# Reading a minibinder interface on an Hpt domain

A phenylalanine lies on the helical surface of the target, an Hpt domain-containing protein from Holdemania filiformis. Methionine, leucine and valine side chains extend it into a nonpolar patch, with arginines along the rim. We follow an 83-residue minibinder against this site, making each set of mutations on the best design so far, called the parent. All structures and binding effects described here are computed, and none has been measured.

Target sequence: MTVEQCYKQLGGDYADIIRRMRTDERVIKFLGMLLRDDSFCQLKTALENEDYETAFRASHTLKGVLLNLSLTSQARVISELTEVLRARQANEQIGPLFDQAEMAYRQLTAVIEDLLGKKEQS

Starting binder sequence: SEETFKLLDKLEDAIMEGLETGDEKLVAKSARAYLKLALKSPDADFRFGQAKFMARTAKNPKARKKLKAIVKKYEKKLKKQQQ

Modelled complex:
Amino acid sequence: MTVEQCYKQLGGDYADIIRRMRTDERVIKFLGMLLRDDSFCQLKTALENEDYETAFRASHTLKGVLLNLSLTSQARVISELTEVLRARQANEQIGPLFDQAEMAYRQLTAVIEDLLGKKEQS
Amino acid sequence: SEETFKLLDKLEDAIMEGLETGDEKLVAKSARAYLKLALKSPDADFRFGQAKFMARTAKNPKARKKLKAIVKKYEKKLKKQQQ
Repeated sequence: MTVEQCYKQLGGDYADIIRRMRTDERVIKFLGMLLRDDSFCQLKTALENEDYETAFRASHTLKGVLLNLSLTSQARVISELTEVLRARQANEQIGPLFDQAEMAYRQLTAVIEDLLGKKEQS
Repeated sequence: SEETFKLLDKLEDAIMEGLETGDEKLVAKSARAYLKLALKSPDADFRFGQAKFMARTAKNPKARKKLKAIVKKYEKKLKKQQQ
């Protein structure tokens, strides 16, 4: 899998990230760093504990990380949840929106792991 | 300019090295240089986003804290510049 194919599969903006980072090598480096980011884990744990303040901050942080990497479709999914969490209180839409965000995040990490496995095979 | 972007990339690599090795002096020196240069760059928001991301993913607690503090200081300058 190439970096361009990774972005197409995730609905990201490859032209934008290459304009900013200049090389696939740099993009791969920062995508690998995304696998170490704990904001999604913090979001999930916060919601399990009904800690909506922490949940909002974690989702807002994750959205910012995804936008900085030009992962625009992924960022859009988390943005919908972030907007509901802005009120920092329980809401019936949090569950369904989190399920969508979790599905998108699982796809994101799986695709990045596949990309990194190809780099290690070279 | 092309030379400016190459220097930003080199400083970014130095920050990463300092974070990986726990070298707080290297982190501080390279992060200050990086963010000062980023303030003069048309892609300042992107570069500050990169610095925040590097800080969040750093494993060494002291180096992470050092970078977070420096980013916070320069982010005040960025916000003032954008008003």

Binder helix 1 offers the acidic E2, D9, E12 and D13 to the target's R22, R26 and K29. On binder helix 3, F46 lies against target R20, M21 and N68, while F53 and M54 cover the target's phenylalanine, F30, and neighboring M33. Further along, binder R56, T57 and K59 meet the region around target R36 and D37.

## Step 1: E2R

The E2R variant is predicted to bind about as tightly as the parent. Binder E2 forms a salt bridge with target R22, whereas arginine finds no lasting partner. Binder R47 also ends up near R22, placing like charges together. Since even a charge reversal is tolerated, this bridge probably contributes little. The parent stays.

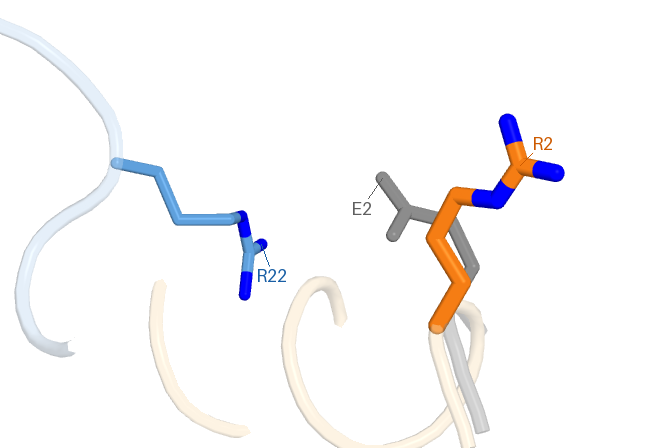
E2R beside target R22, with the old side chain in gray, the new one in orange and target residues in blue. Here and below, any dashes link polar atoms that lie close in one sampled model; some don't hold up in repeat predictions, and the text doesn't count them.

## Step 2: M54K+K59V

M54K+K59V is computed to underperform the parent by a wide margin and is dropped. Lysine at binder position 54 still lies against target F30 and M33, while valine at loop position 59 only grazes target R36, where K59 rests in the parent. Moving a charge out of water onto a nonpolar patch is costly, which makes M54K the natural suspect, but this step alone cannot separate the mutations.

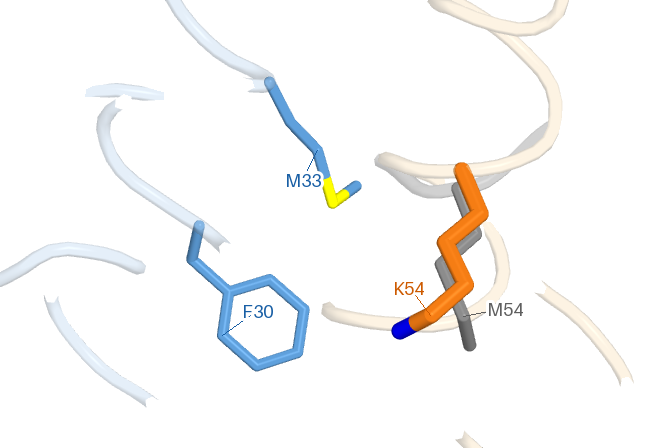
M54K with target F30 and M33.

## Step 3: E12L+D45N

The E12L+D45N mutations boost predicted affinity. In helix 1, L12 gives up the glutamate's salt bridge to target R26 but stays against F30. In helix 3, N45 loses a marginal contact with target N68. Elsewhere, binder F46 gains a backbone hydrogen bond with N68 as binder Q50 loses its bond to that residue, and binder D13 lets go of target K29.

Leucine plausibly suits an aromatic neighbor better than a carboxylate does, although either mutation could supply the gain. Both are carried forward.

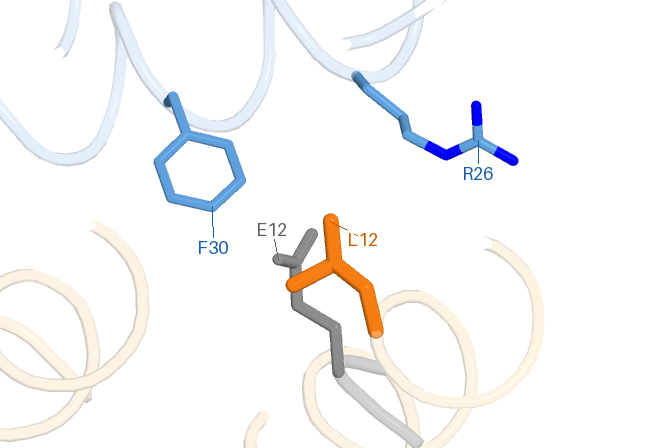
E12L with target R26 and F30.

## Step 4: D9F

The short version for D9F is that no change in binding is expected. In this parent, D9 of helix 1 forms salt bridges with target R22 and R26. Phenylalanine instead spreads across target R20, M21, R22 and R26. Arginine offers a hydrocarbon stem and a flat head for a ring to lie on, so packing may repay the lost charge pairing. The parent keeps D9.

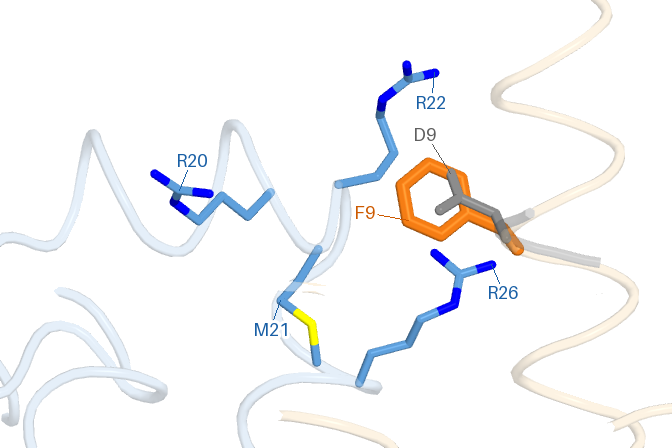
D9F among target R20, M21, R22 and R26.

## Step 5: T57L

The T57L variant is predicted to bind far less tightly than the parent. Like threonine, leucine at this helix 3 position touches target M33 and D37 and keeps a backbone hydrogen bond with R36. The losses appear elsewhere: binder L12 leaves target F30, binder F53 leaves D37, and binder R56 loses a hydrogen bond to target S39. The larger side chain may shift how the whole binder sits, so it pays to look beyond the mutated residue. T57 stays.

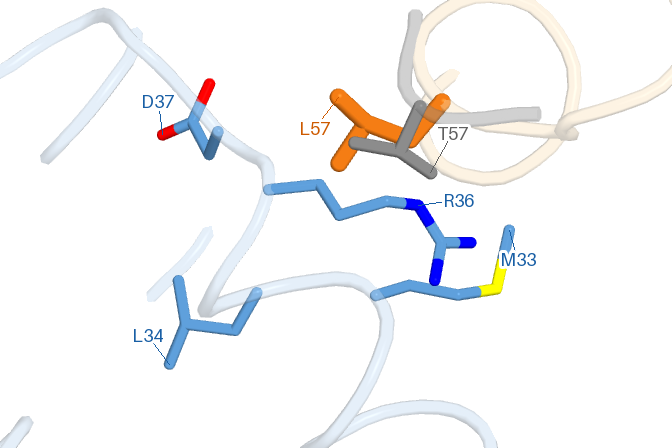
T57L with target M33, L34, R36 and D37.

## Step 6: D9W

In the predictions, D9W underperforms the parent. Tryptophan trades the salt bridges to target R22 and R26 for packing against them and a hydrogen bond to the target's R20 backbone. Binder F53 also loses touch with target D37. Phenylalanine gives up the same bridges without penalty, so the indole's bulk or shape is a likelier cause than lost charge alone. The mutation is discarded.

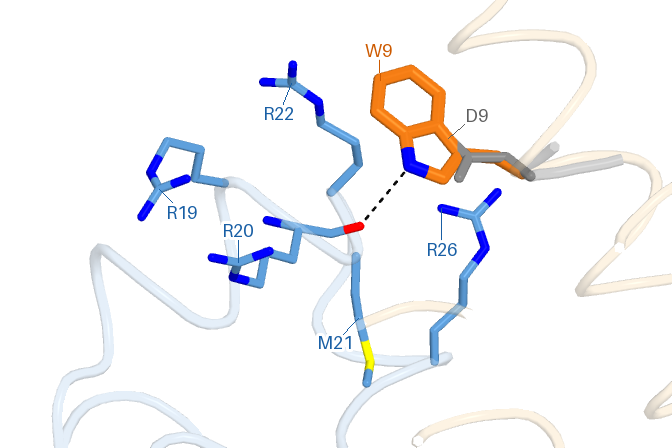
D9W with target R19, R20, M21, R22 and R26.

## Step 7: F46E

The F46E mutation compromises modelled affinity. The parent's ring, on helix 3, rests against target R20, M21 and N68. Glutamate keeps R20 and gains a salt bridge with target R19, but loses M21 and N68, including the backbone hydrogen bond. An exposed charge pair competes with water and apparently cannot replace what is lost. F46 is retained.

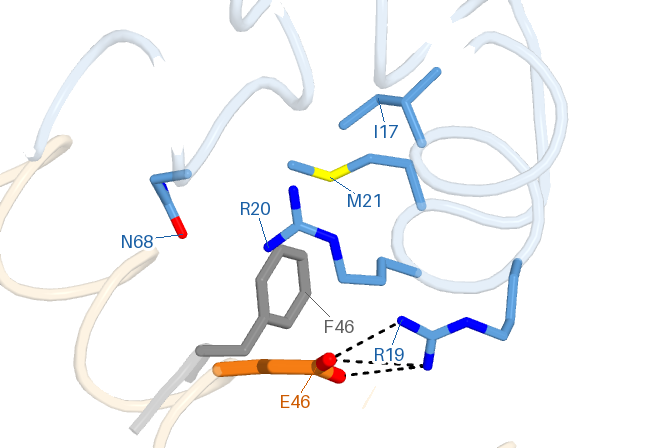
F46E with target I17, R19, R20, M21 and N68.

## Step 8: L12Q+F53W+M54P

For L12Q+F53W+M54P, expect much weaker binding. Binder Q12 stays on target F30 and hydrogen-bonds to R26. Binder F53 spans target F30, M33, L34, D37, V65 and L69, but tryptophan retains only V65. Next door, P54 keeps target M33 and loses F30.

Proline lacks the backbone hydrogen that a helix needs, and tryptophan may be too large here. Either could unseat helix 3, consistent with binder T57 losing its hold on target M33 and R36. None of these mutations is kept.

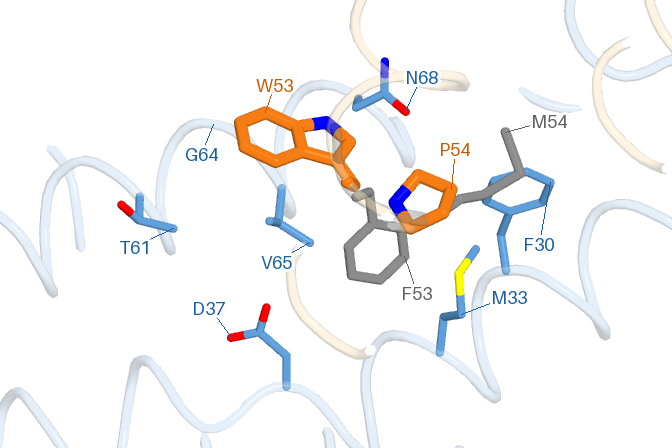
F53W and M54P with target F30, M33, D37, T61, G64, V65 and N68.

## Step 9: D13A+F53N+N60R

The D13A+F53N+N60R variant is computed to bind far more weakly than the parent. A13 removes a salt bridge from helix 1 to target R26, and binder loop position 60 has no stable contact before or after. Binder N53 touches target V65 and hydrogen-bonds to N68, abandoning the rest of the nonpolar patch. A small polar residue seems poorly suited there, though the other mutations may share the blame. The parent is unchanged.

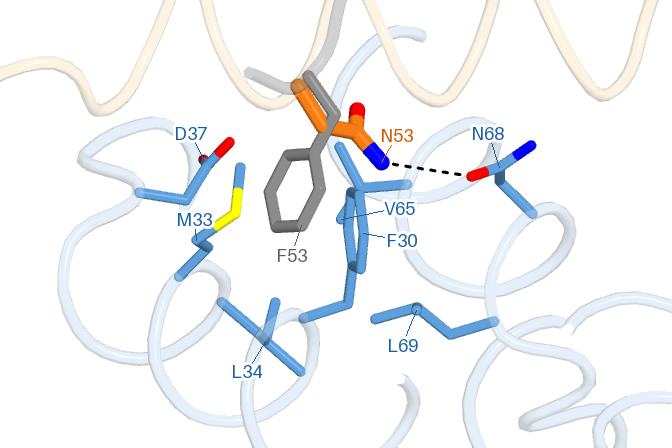
F53N with target F30, M33, L34, D37, V65, N68 and L69.

## Step 10: M16Y+F46L+R56E

M16Y+F46L+R56E falls far short of the parent in predicted binding. In helix 1, Y16 keeps target K29 and exchanges F30 for M33. In helix 3, L46 holds only target R20, and E56 loses the arginine's salt bridge to target D37 and hydrogen bond to S39. Placing an acid near D37 is a plausible cost, but its share is not isolated. A new bridge from binder E20 to target R36 does not rescue the set, which is dropped.

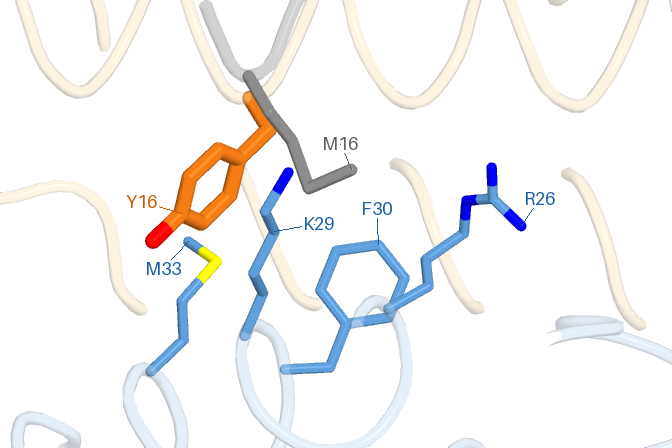
M16Y with target R26, K29, F30 and M33.

## Step 11: F5L+L11A+E24A

The F5L+L11A+E24A mutations raise predicted affinity. In helix 1, L5 settles against target R22, where phenylalanine makes no persistent contact. Binder positions 11, in helix 1, and 24, in helix 2, do not engage the target in either form. The new packing may help, as may alanine's preference for helices, but the contacts cannot apportion the gain. This variant becomes the parent.

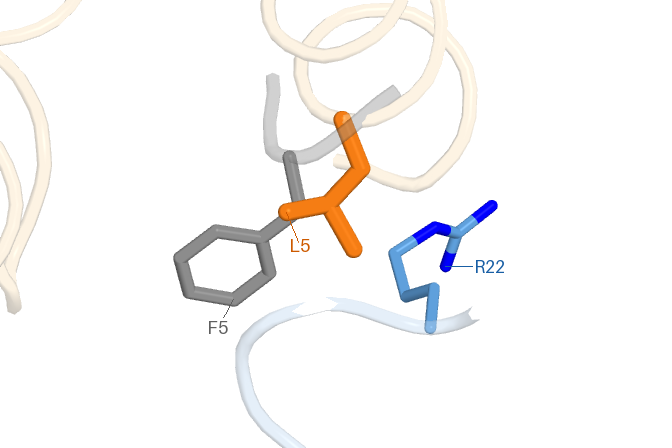
F5L beside target R22.

## Step 12: L12M+E20L

The forecast for L12M+E20L is much weaker binding. Both sit in helix 1: M12 still lies on target F30, and L20 loses only a glancing contact with target K29. Between them, binder M16 withdraws from target R26 and M33, while over on helix 3, Q50 gains hydrogen bonds with target N68. These shifts do not readily explain so large a drop. The parent keeps L12 and E20.

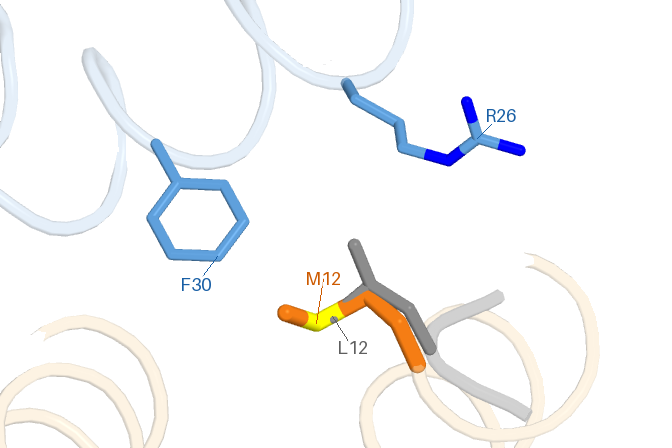
L12M with target R26 and F30.

## Step 13: F53L

The F53L variant is predicted to bind more tightly than the parent. Leucine keeps target M33, D37 and V65 while giving up F30, L34 and L69. Because the mutation comes alone, the gain belongs to it, despite the smaller footprint. Perhaps leucine preserves nonpolar character while fitting between the helices more comfortably than a rigid ring. L53 is carried forward.

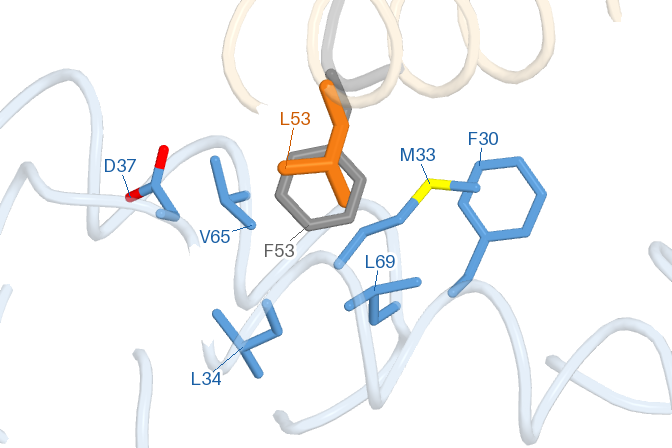
F53L with target F30, M33, L34, D37, V65 and L69.

## Step 14: F46L

F46L roughly matches the parent in computed binding. Leucine loses target I17 and M21 but keeps R20 and N68, along with the backbone hydrogen bond. Compared with glutamate in step 7, this suggests that a sizeable nonpolar residue suffices. It also points toward M16Y or R56E as the trouble in step 10, although the parent differs. F46 stays.

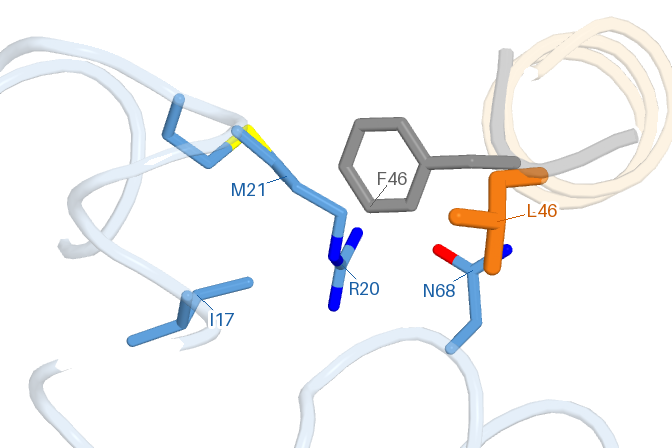
F46L with target I17, R20, M21 and N68.

## Step 15: E2T

The E2T mutation leaves predicted affinity about where it is. Threonine loses the salt bridge to target R22 and puts nothing in its place. Together with step 1, this suggests that the tip of binder helix 1 is permissive. The parent keeps E2.

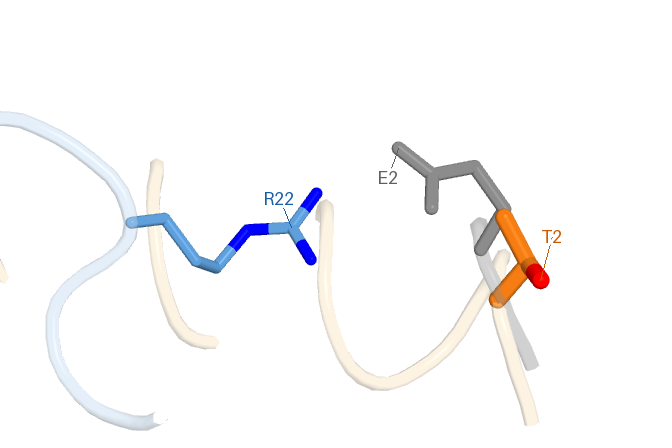
E2T beside target R22.

## Step 16: K59V

For K59V, the prediction is essentially no change. Binder K59 rests against target R36, bringing positive charges together, whereas valine scarcely reaches it. Lost packing and relieved repulsion may cancel. This neutral result strengthens the case against M54K in step 2, with the caution that the parent has since changed. K59 remains.

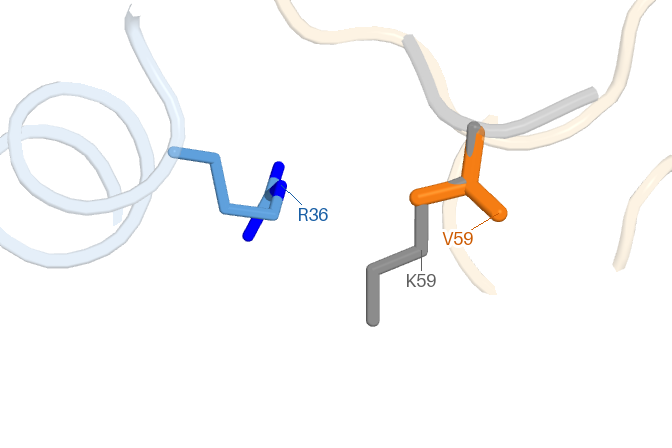
K59V beside target R36.

## Step 17: L12V+L53M

The L12V+L53M variant is modelled to bind about as tightly as the parent. The shorter V12 only brushes target R26 and F30, while flexible M53 reaches target F30, M33, V65, N68 and L69. Both nonpolar swaps may be harmless, or a loss at one may offset a gain at the other. The parent keeps its leucines.

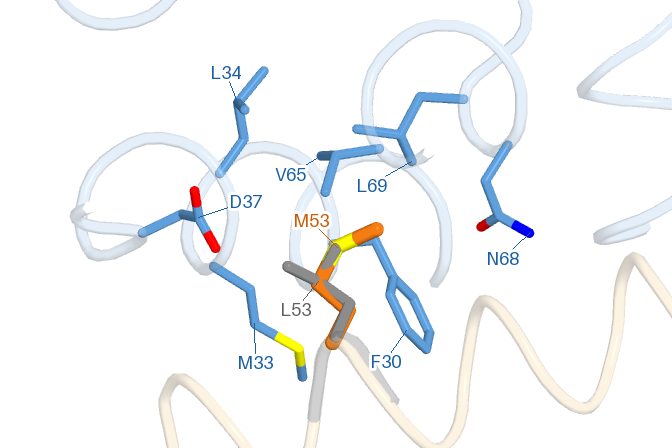
L53M with target F30, M33, L34, D37, V65, N68 and L69.

## Step 18: L12E+L53H

L12E+L53H is predicted to underperform the parent heavily. Binder E12 restores the salt bridge to target R26 and touches F30, while binder H53 lies against target M33, L34 and V65. The backbone hydrogen bonds linking binder F46 to target N68 and binder T57 to target R36 disappear. Both mutations put polar groups on nonpolar surface, which probably costs more than the new salt bridges return. Neither is kept.

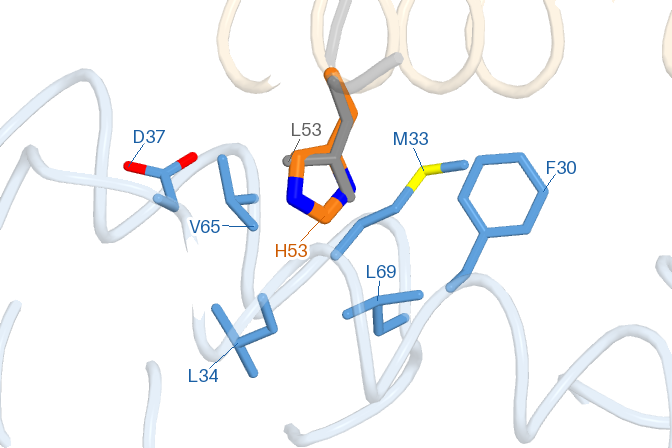
L53H with target F30, M33, L34, D37, V65 and L69.

## The resulting design

The best design is the variant from step 13, carrying F5L+L11A+E12L+E24A+D45N+F53L. It is predicted to bind far better than the starting binder, and its interface is modelled with confidence.

Final binder sequence: SEETLKLLDKALDAIMEGLETGDAKLVAKSARAYLKLALKSPDANFRFGQAKLMARTAKNPKARKKLKAIVKKYEKKLKKQQQ

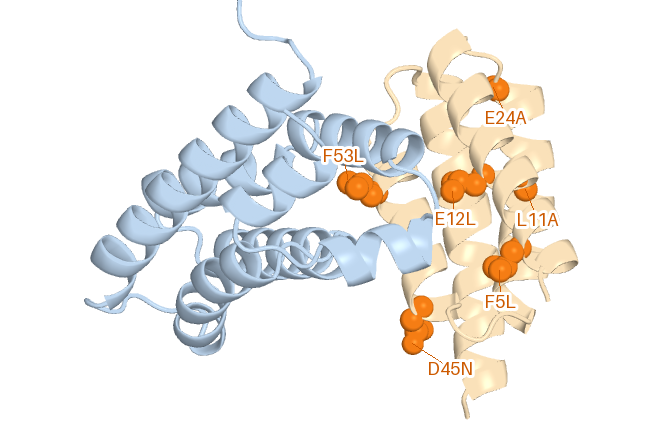
The whole final complex, with the target in pale blue, the binder in pale orange and side chains that differ from the start as orange spheres.

## What this target wants

The predictions favor a nonpolar center over target F30, M33 and V65, built from binder L12, L53 and M54, with M16 alongside. Leucine at 53 is the clearest individual gain. Variants with polar or charged residues at 12, 53 or 54 fare poorly, as does the one with W53 and P54, although all involve several mutations. Nonpolar character is no guarantee, given the large predicted loss with L12M+E20L.

Around that center, the predictions favor phenylalanine or leucine over glutamate at binder position 46, against target R20 and N68, and compact threonine over leucine at 57. Binder R56 opposite target D37 and binder D13 opposite target R26 look worth preserving, though neither is tested alone.

Binder positions 2 and 59 tolerate the replacements tried singly, and position 9 accepts aspartate or phenylalanine but does worse with tryptophan. Overall, the predictions favor well-fitted nonpolar side chains in the middle and charges at the rim, and they disfavor trading that packing for an extra salt bridge.